Mutations in a minibinder against a Lysobacter DUF4019 protein

The site on this DUF4019 domain-containing protein from Lysobacter posed a mixed chemical problem. A strand edge offered backbone hydrogen bonds, nonpolar side chains lay beside it, and both acidic and basic groups surrounded them. A binder had to displace water from this surface while leaving its polar groups with partners.

Target sequence: MPGMNISHDAVPHVAALIRAAFRLLEEIDNGRMLDIWERASESARRMVPPQEVATAIVPFRESQGALVSRDWVGARRDPAEPQYLRLTFQSRFAGWVGEEMVTLEQEADGIWRLAGYGVLPADALDA

Starting binder, 65 residues: MLRLKIYGQRELEDGPILIVELEDPDADPDEREIYLVFMPGRDGRRVAAAALRRALARLERAARQ

Here is the predicted structure of the unmutated complex.
């Protein structure tokens, strides 16, 4: 029997996480990737040092221009890695359209922290 | 003619670091296609694979034009 519904209790928690991800994305808009990755989860900081992430992300975000719109479009959780929640946004900047993804990790203290960031350009926009 | 720049693949530790840039030097620099993945775990590997597949599809379309 397929799993039809997620618990009603899960919906309010996801909404709060979506809002947290929007706040993290605002920090990225303002060039503060270094600051937020320094407070990322332990696994994220082991994966890549904050300076390395910021060196890649800050120039990318600056080159895309002003935010035009950003809409949450999905959440994904792999049952094999339930500590991670990936939130996907459709984002439009003056110079770029595509998907932004924020991964949050619930660490042992129960707190959800930034654990990942990804960017994929829209491939259907001009096809 | 599209130029492909790939960098930042780490062999170390936990998960993919992937940066792919597709750039046409004759086009507006604002039209670069950039794929970034800094994500842990199996899910991060899935996203990185998706990014590479999209980049390949874009290259194949460019080759047909």
């Amino acid at each position: 029997m397929p799993g039809m519904n997620i618990s009603h209790d899960a919906v309010p928690h996801v909404a709060a996480l979506i809002r947290a991800a929007f706040r993290l994305l605002e920090e990225i808009d303002n060039g503060r990737m270094l600051d937020i990755w320094e407070r990322a989860s332990e696994s994220a900081r082991r994966m890549v040092p904050p300076q390395e992430v910021a060196t890649a992300i800050v120039p990318f975000r600056e080159s895309q221009g002003a935010l035009v719109s950003r809409d949450w479009v999905g959440a994904r959780r792999d049952p094999a890695e339930p500590q991670y929640l990936r939130l996907t946004f459709q984002s439009r900047f003056a110079g770029w359209v595509g998907e932004e993804m924020v991964t949050l990790e619930q660490e042992a203290d129960g707190i959800w922290r930034l654990a990942g960031y990804g960017v994929l350009p829209a491939d259907a926009l001009d096809a | 003619m599209l130029r492909l720049k790939i960098y930042g693949q780490r062999e170390l530790e936990d998960g993919p670091i992937l940066i792919v840039e597709l750039e046409d030097p004759d086009a507006d620099p604002d039209e670069r296609e950039i794929y970034l993945v800094f994500m842990p775990g199996r899910d991060g590997r899935r996203v990185a694979a998706a990014a590479l597949r999209r980049a390949l599809a874009r290259l194949e379309r460019a080759a047909r034009q």

All structures and outcomes here came from computation, and none was measured in an experiment.

In the starting model, the binder's third strand paired with the target backbone at Tyr117 and Val119, and its helix lay against target Arg86 and Met101. Each mutation was made in the binder, and each mutant was compared with the parent, the best design up to that point.

1. P16A replaced a second-strand proline that only grazed target Met47. The mutant ranked better and became the parent. Alanine made the same marginal contact, so the interface did not explain the gain. Restoring a backbone NH may have suited the strand.

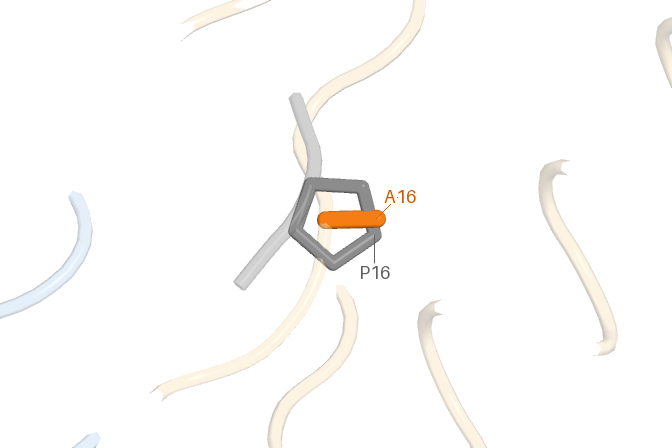
P16A, with no target residue near enough to draw; close-ups show the old side chain in gray, the new one in orange and target residues in blue. Dashes in these pictures mark polar contacts in a single prediction; a bond that most other predictions lack is treated as absent in the text.

2. D14E lengthened a loop aspartate that brushed target Arg46 and Met47. The ranking was essentially unchanged, and the parent was kept. Glutamate only skimmed Met47 and formed no salt bridge.

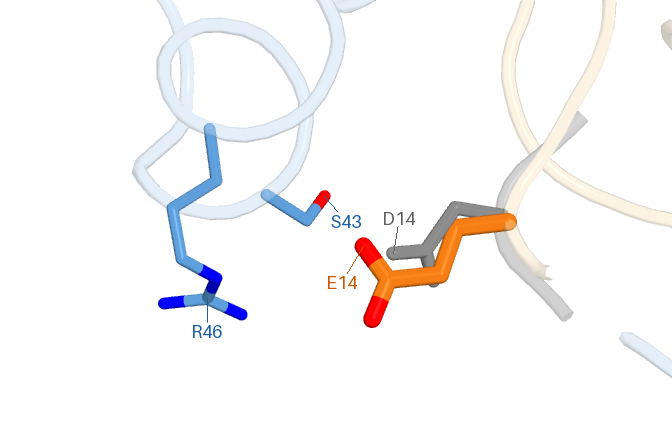
D14E with target Ser43 and Arg46.

3. D30G, L36V and D43E were combined. Binder Asp30, in a loop, had scarcely reached target Gly95. Third-strand Leu36 had packed against target Ile57, Phe60 and Val119, and helical Asp43 had bonded through the backbone to target Glu81 and paired with Arg86. The calculation strongly disfavored this mutant. Gly30 had no steady contact, and Val36 kept its backbone bond to Val119 but lost the packing there. Glu43 bridged target Arg76 and Arg86, but lost the Glu81 bond and approached the like-charged Asp78. Poorer packing and repulsion were both plausible causes.

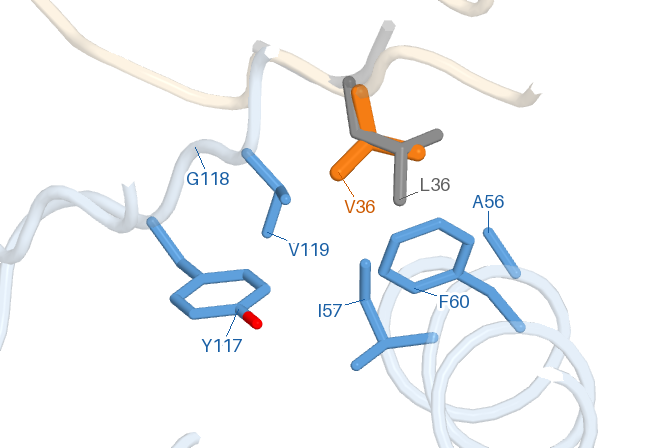
L36V with target Ala56, Ile57, Phe60, Tyr117, Gly118 and Val119.

4. G8R and I34R changed a first-strand glycine with no steady contact and a third-strand isoleucine resting on target Phe60. The pair ranked better, and both were carried forward. Arg8 formed a salt bridge with target Glu52, while Arg34 still lay on Phe60, as arginine's long aliphatic stem allows. An unfavorable approach between binder Arg46 and target Arg76 also disappeared. The new bridge probably helped, though neither mutation was made alone.

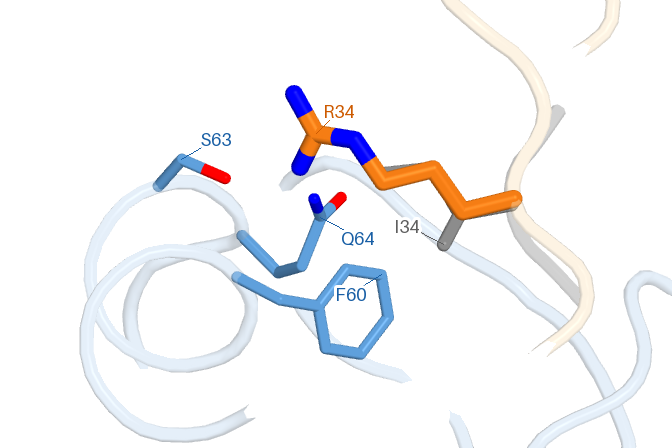
I34R with target Phe60, Ser63 and Gln64.

5. Y35W, F38Y and V47A altered two third-strand aromatics and a helix valine. Binder Tyr35 had covered target Leu120 and Pro121, Phe38 had met target Val48, Val53, Ala56 and Ile57, and Val47 had touched target Arg86 and Met101. The mutant ranked far worse. Trp35 kept the same partners, Tyr38 lost Val53, and Ala47 lost Met101 and hardly reached Arg86. A hydroxyl in nonpolar surroundings or a gap under the helix could have been responsible.

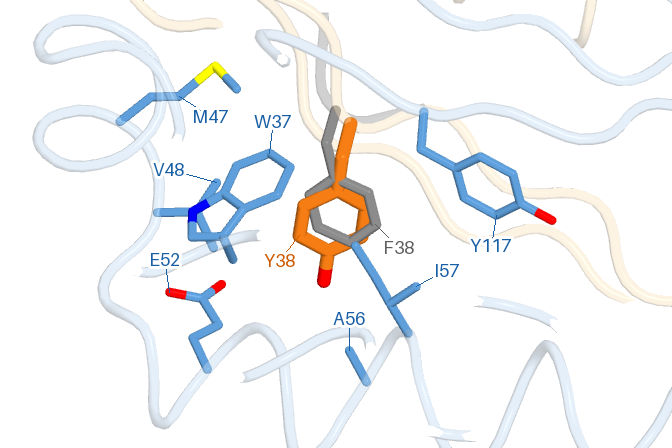
F38Y with target Trp37, Met47, Val48, Glu52, Ala56, Ile57 and Tyr117.

6. L36D put a short acid in place of the leucine lying against target Ile57, Phe60 and Val119. It was heavily disfavored, and no reliable binding pose emerged. A carboxylate there would presumably have shed its water without gaining a compensating partner.

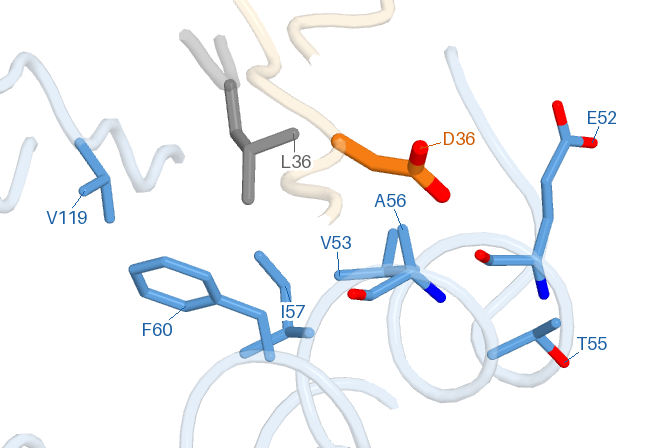
L36D, laid onto the earlier design's pose, with target Glu52, Val53, Thr55, Ala56, Ile57, Phe60 and Val119.

7. L36E placed a longer acid at the same nonpolar contact. This too ranked far worse and left the binder's placement uncertain. The extra methylene did not rescue it, which suggested that the patch needed hydrocarbon and tolerated charge poorly.

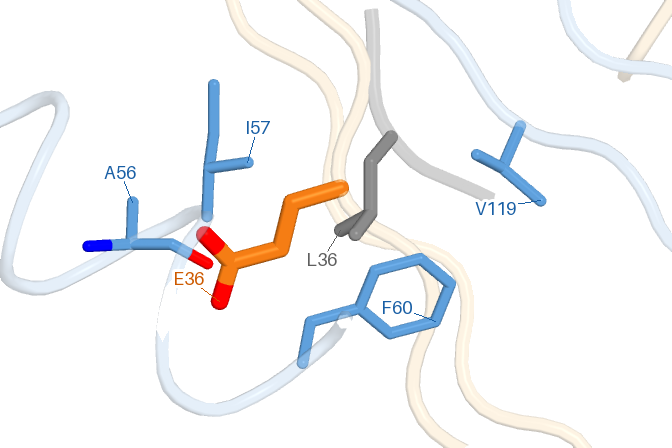
L36E with target Ala56, Ile57, Phe60 and Val119.

8. M1P changed the binder's first residue, which had no lasting contact with the target. The calculation favored it, and it became the parent. Proline made no steady contact either, leaving the gain unexplained by the interface.

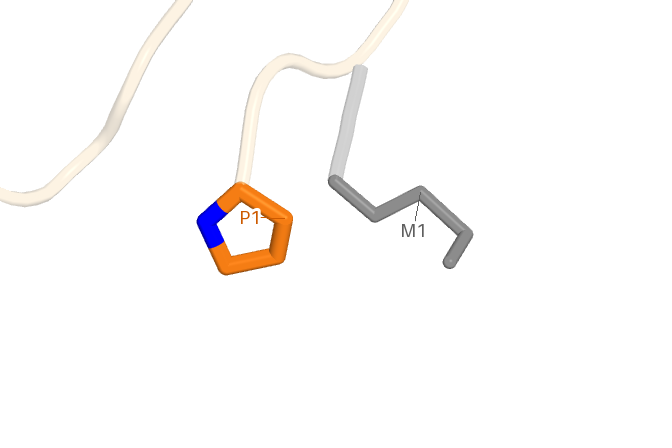
M1P, with no target residue close enough to be drawn.

9. G15K and F38I replaced a second-strand glycine that grazed target Met47 and the phenylalanine now seated against target Trp37, Val48, Ile57 and Tyr117. The mutant ranked much worse. Lys15 packed on Met47. Ile38 also reached Met47 and kept its backbone bond, but lost the packing on Tyr117, while binder Tyr7, Ile19 and Glu21 all left target Phe60. A branched side chain may have filled the ring's space poorly, although the lysine could have contributed.

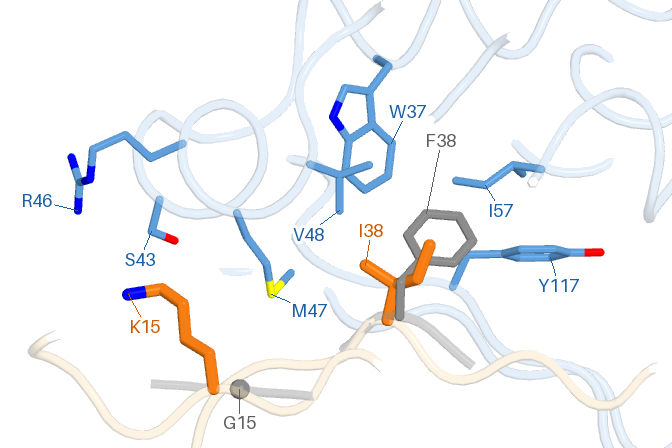
F38I and G15K with target Trp37, Ser43, Arg46, Met47, Val48, Ile57 and Tyr117.

10. Q9M exchanged a first-strand glutamine that had no steady partner on the target. The ranking hardly moved, and the mutation was not kept. Methionine found no partner either, and the loss of a hydrogen bond from binder Arg34 to the backbone of target Ser63 carried no evident cost.

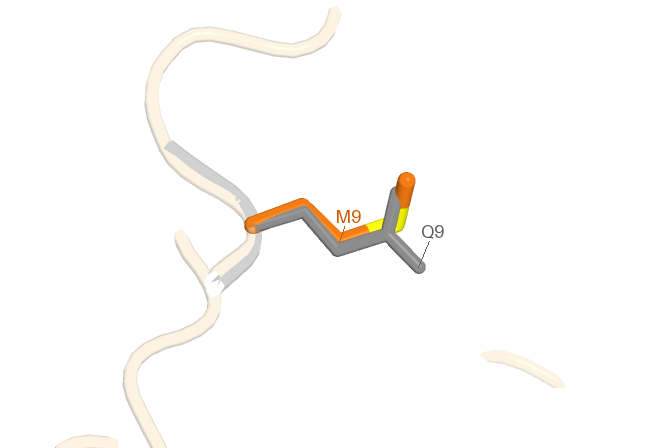
Q9M, with no target residue within drawing range.

11. R8Y removed the first-strand arginine paired with target Glu52. It ranked worse. Tyrosine made no steady contact, binder Arg10 also lost its bridge to Glu52, and binder Tyr7 and Ile19 slipped off target Phe60. Added packing by binder Phe38 and Asp43 did not compensate. The result supported a role for positive charge beside Glu52.

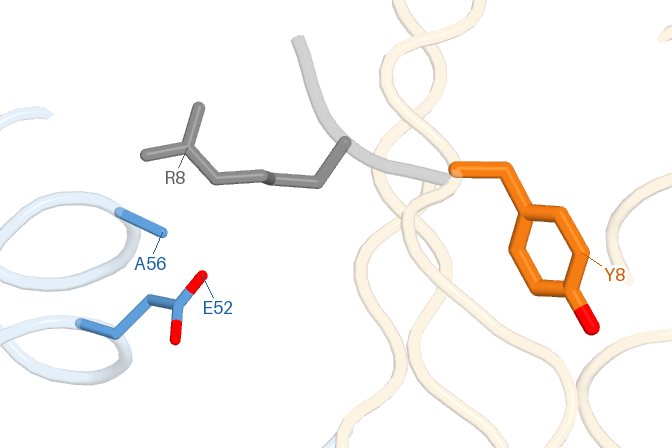
R8Y with target Glu52 and Ala56.

12. M39L changed a third-strand methionine that stretched across target Arg86, Met101, Gly116 and Tyr117. The calculation disfavored it. Leucine retained only Gly116 and Tyr117, and some binder packing on target Phe60 and Gln64 was lost. Methionine's longer, unbranched chain was probably better able to reach across the sheet.

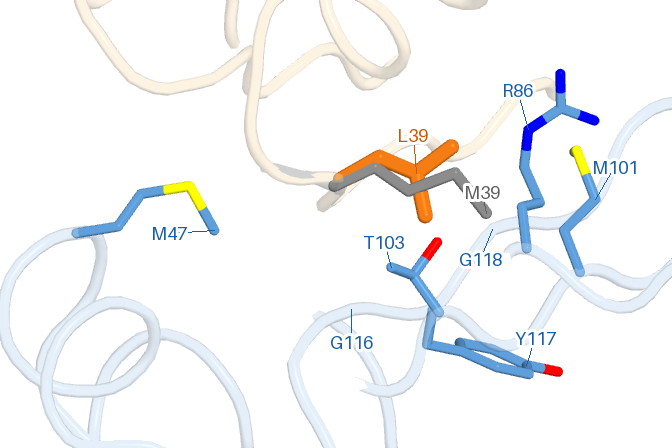
M39L with target Met47, Arg86, Met101, Thr103, Gly116, Tyr117 and Gly118.

13. D14E, A27G and D30R all fell in binder loops, where only Asp14 had touched the target, lightly at Met47. The mutant ranked level with the parent, which was retained. Glu14 packed on Met47, Gly27 and Arg30 found no steady partners, and binder Arg54 stopped packing on target Leu120. These small shifts may have canceled out.

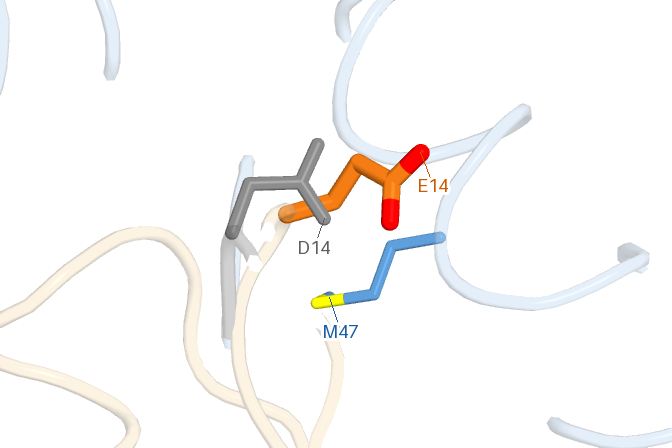
D14E with target Met47.

14. L12T and V20A reduced a first-strand leucine that packed on target Met47 and a second-strand valine at the edge of target Phe60. The calculation favored neither mutant nor parent, so the parent stayed. Thr12 lost its contact, and Ala20 remained marginal. Binder Arg10 gained a hydrogen bond to the Met47 backbone and binder Asp14 bridged to target Arg46, perhaps offsetting contacts lost at target Phe60 and Ser63.

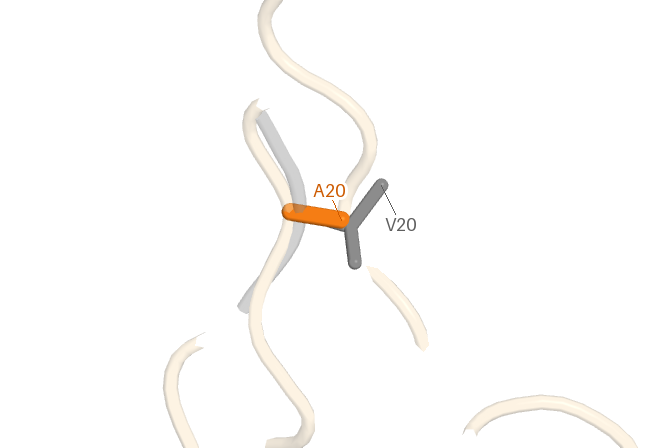
V20A, with no target residue near enough to show.

15. I17T and D43E changed a second-strand isoleucine on target Val48 and the helix aspartate bound to target Glu81 and Arg86. The mutant was strongly disfavored. Thr17 still touched Val48. Glu43 kept both partners and added target Arg76, but again came near Asp78, and binder Tyr7, Ile19 and Glu21 lost target Phe60. Both mutants carrying D43E had fared badly, hinting that the longer acid fitted this charge cluster poorly, but it was never isolated.

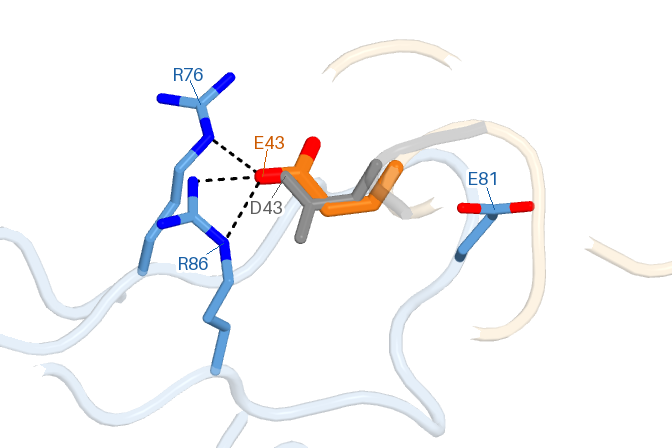
D43E with target Arg76, Glu81 and Arg86.

16. I17L swapped the isoleucine on target Val48 for its isomer. The ranking stayed about the same, and the parent stood. Leucine left Val48 and only brushed target Glu52 and Ile57, while binder Ile19 gained target Ala56. The Val48 contact from this position thus appeared replaceable.

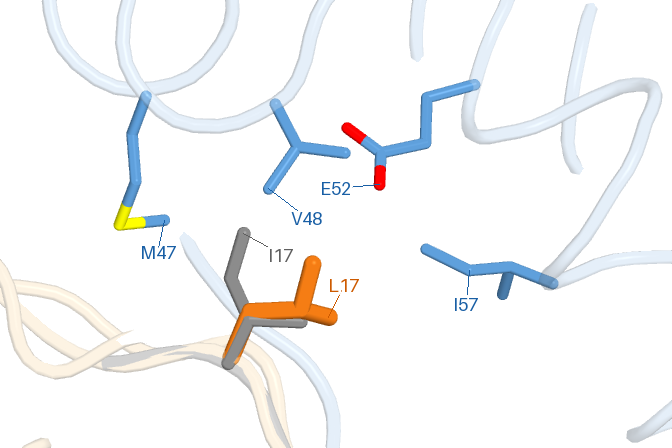
I17L with target Met47, Val48, Glu52 and Ile57.

17. L12R and V37F replaced the leucine on target Met47 and a third-strand valine that skimmed target Tyr117, Gly118 and Leu120. Together they ranked worse. Arg12 made no steady contact, and Phe37 packed on Gly118 and Leu120. Binder Glu33 gained target Pro121, but binder Glu21 lost target Phe60 and binder Arg34 lost its bond to the target Ser63 backbone. The ring may have shifted the strand, though the contacts did not settle the cause.

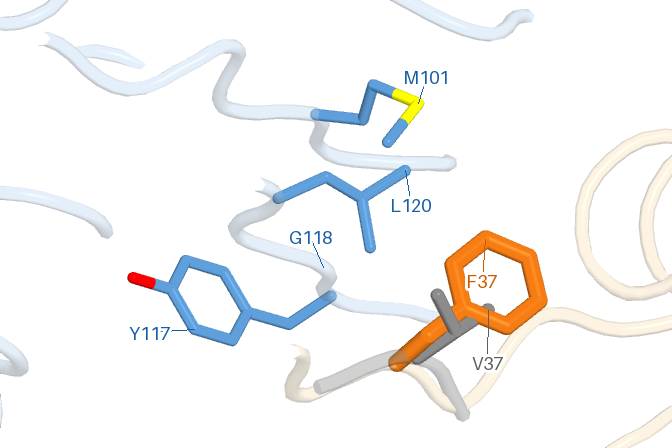
V37F with target Met101, Tyr117, Gly118 and Leu120.

18. I19Y enlarged a second-strand isoleucine that rested on target Phe60. The mutant was disfavored. Tyrosine kept Phe60, reached target Ile57 and hydrogen-bonded to target Glu52, but binder Leu36 lost Ile57 and binder Glu21 lost Phe60. The ring seemed to gain its contacts at its neighbors' expense.

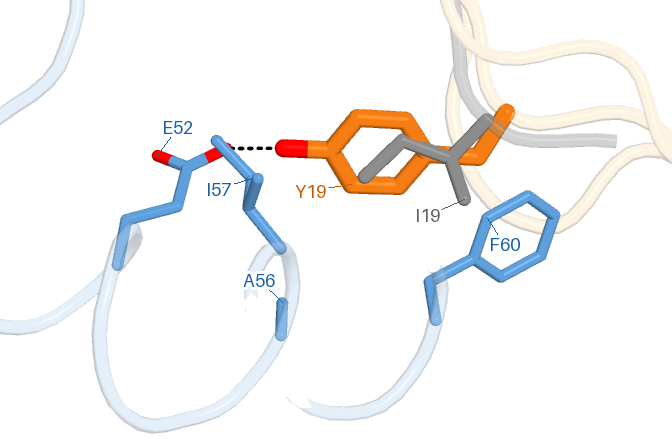
I19Y with target Glu52, Ala56, Ile57 and Phe60.

19. L12S, D14E and D30R changed the leucine packed on target Met47, the loop aspartate grazing that same residue, and a loop aspartate without steady contact. The mutant ranked better, and all three were retained. Ser12 and Arg30 had no steady partners, but Glu14 packed against target Arg46 and formed a salt bridge with it. Binder Arg10 bonded to the Met47 backbone, binder Leu36 and Phe38 added target Arg61 and Met33 respectively, and binder Met39 lost target Arg86. D14E had been neutral in mutants 2 and 13, so the smaller residue at 12 may have let the loop settle. Similar contacts had brought no gain in mutant 14, however, and credit belonged to the combination.

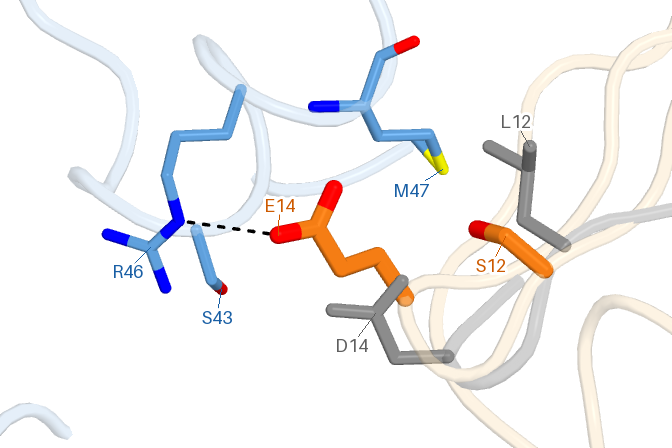
D14E and L12S with target Ser43, Arg46 and Met47.

Mutant 19 was the best design overall. It carried M1P, G8R, L12S, D14E, P16A, D30R and I34R, ranked far better than the start, and had a confidently predicted interface.

Final binder: PLRLKIYRQRESEEGAILIVELEDPDADPRERERYLVFMPGRDGRRVAAAALRRALARLERAARQ

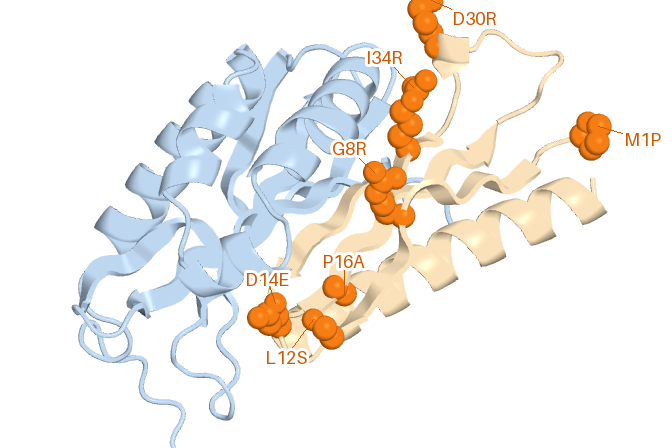
The final complex, with the target in pale blue, the binder in pale orange and the side chains that differ from the start as orange spheres.

For this target, the predictions favored a binder strand paired with target Tyr117 and Val119 and lined with well-fitted nonpolar side chains. Binder position 36 was best served by leucine against target Ile57 and Phe60, and position 39 by methionine reaching target Met101. Phenylalanine at 38, beside target Trp37 and Val48, was also preferred, though its replacements came only with other mutations. Around this core, the predictions favored arginine at binder position 8, joining Arg10 at target Glu52. The best model also had binder Arg34 across target Phe60, binder Glu14 at target Arg46, binder Val47 on target Met101 and the short binder Asp43 at target Arg86.

The clearest thing to avoid was an acid at binder position 36, followed by tyrosine at 8 or 19 and leucine at 39. Combinations containing Val36, Phe37, Tyr38, Ile38, Glu43 or Ala47 in the binder were also disfavored, with individual blame less certain.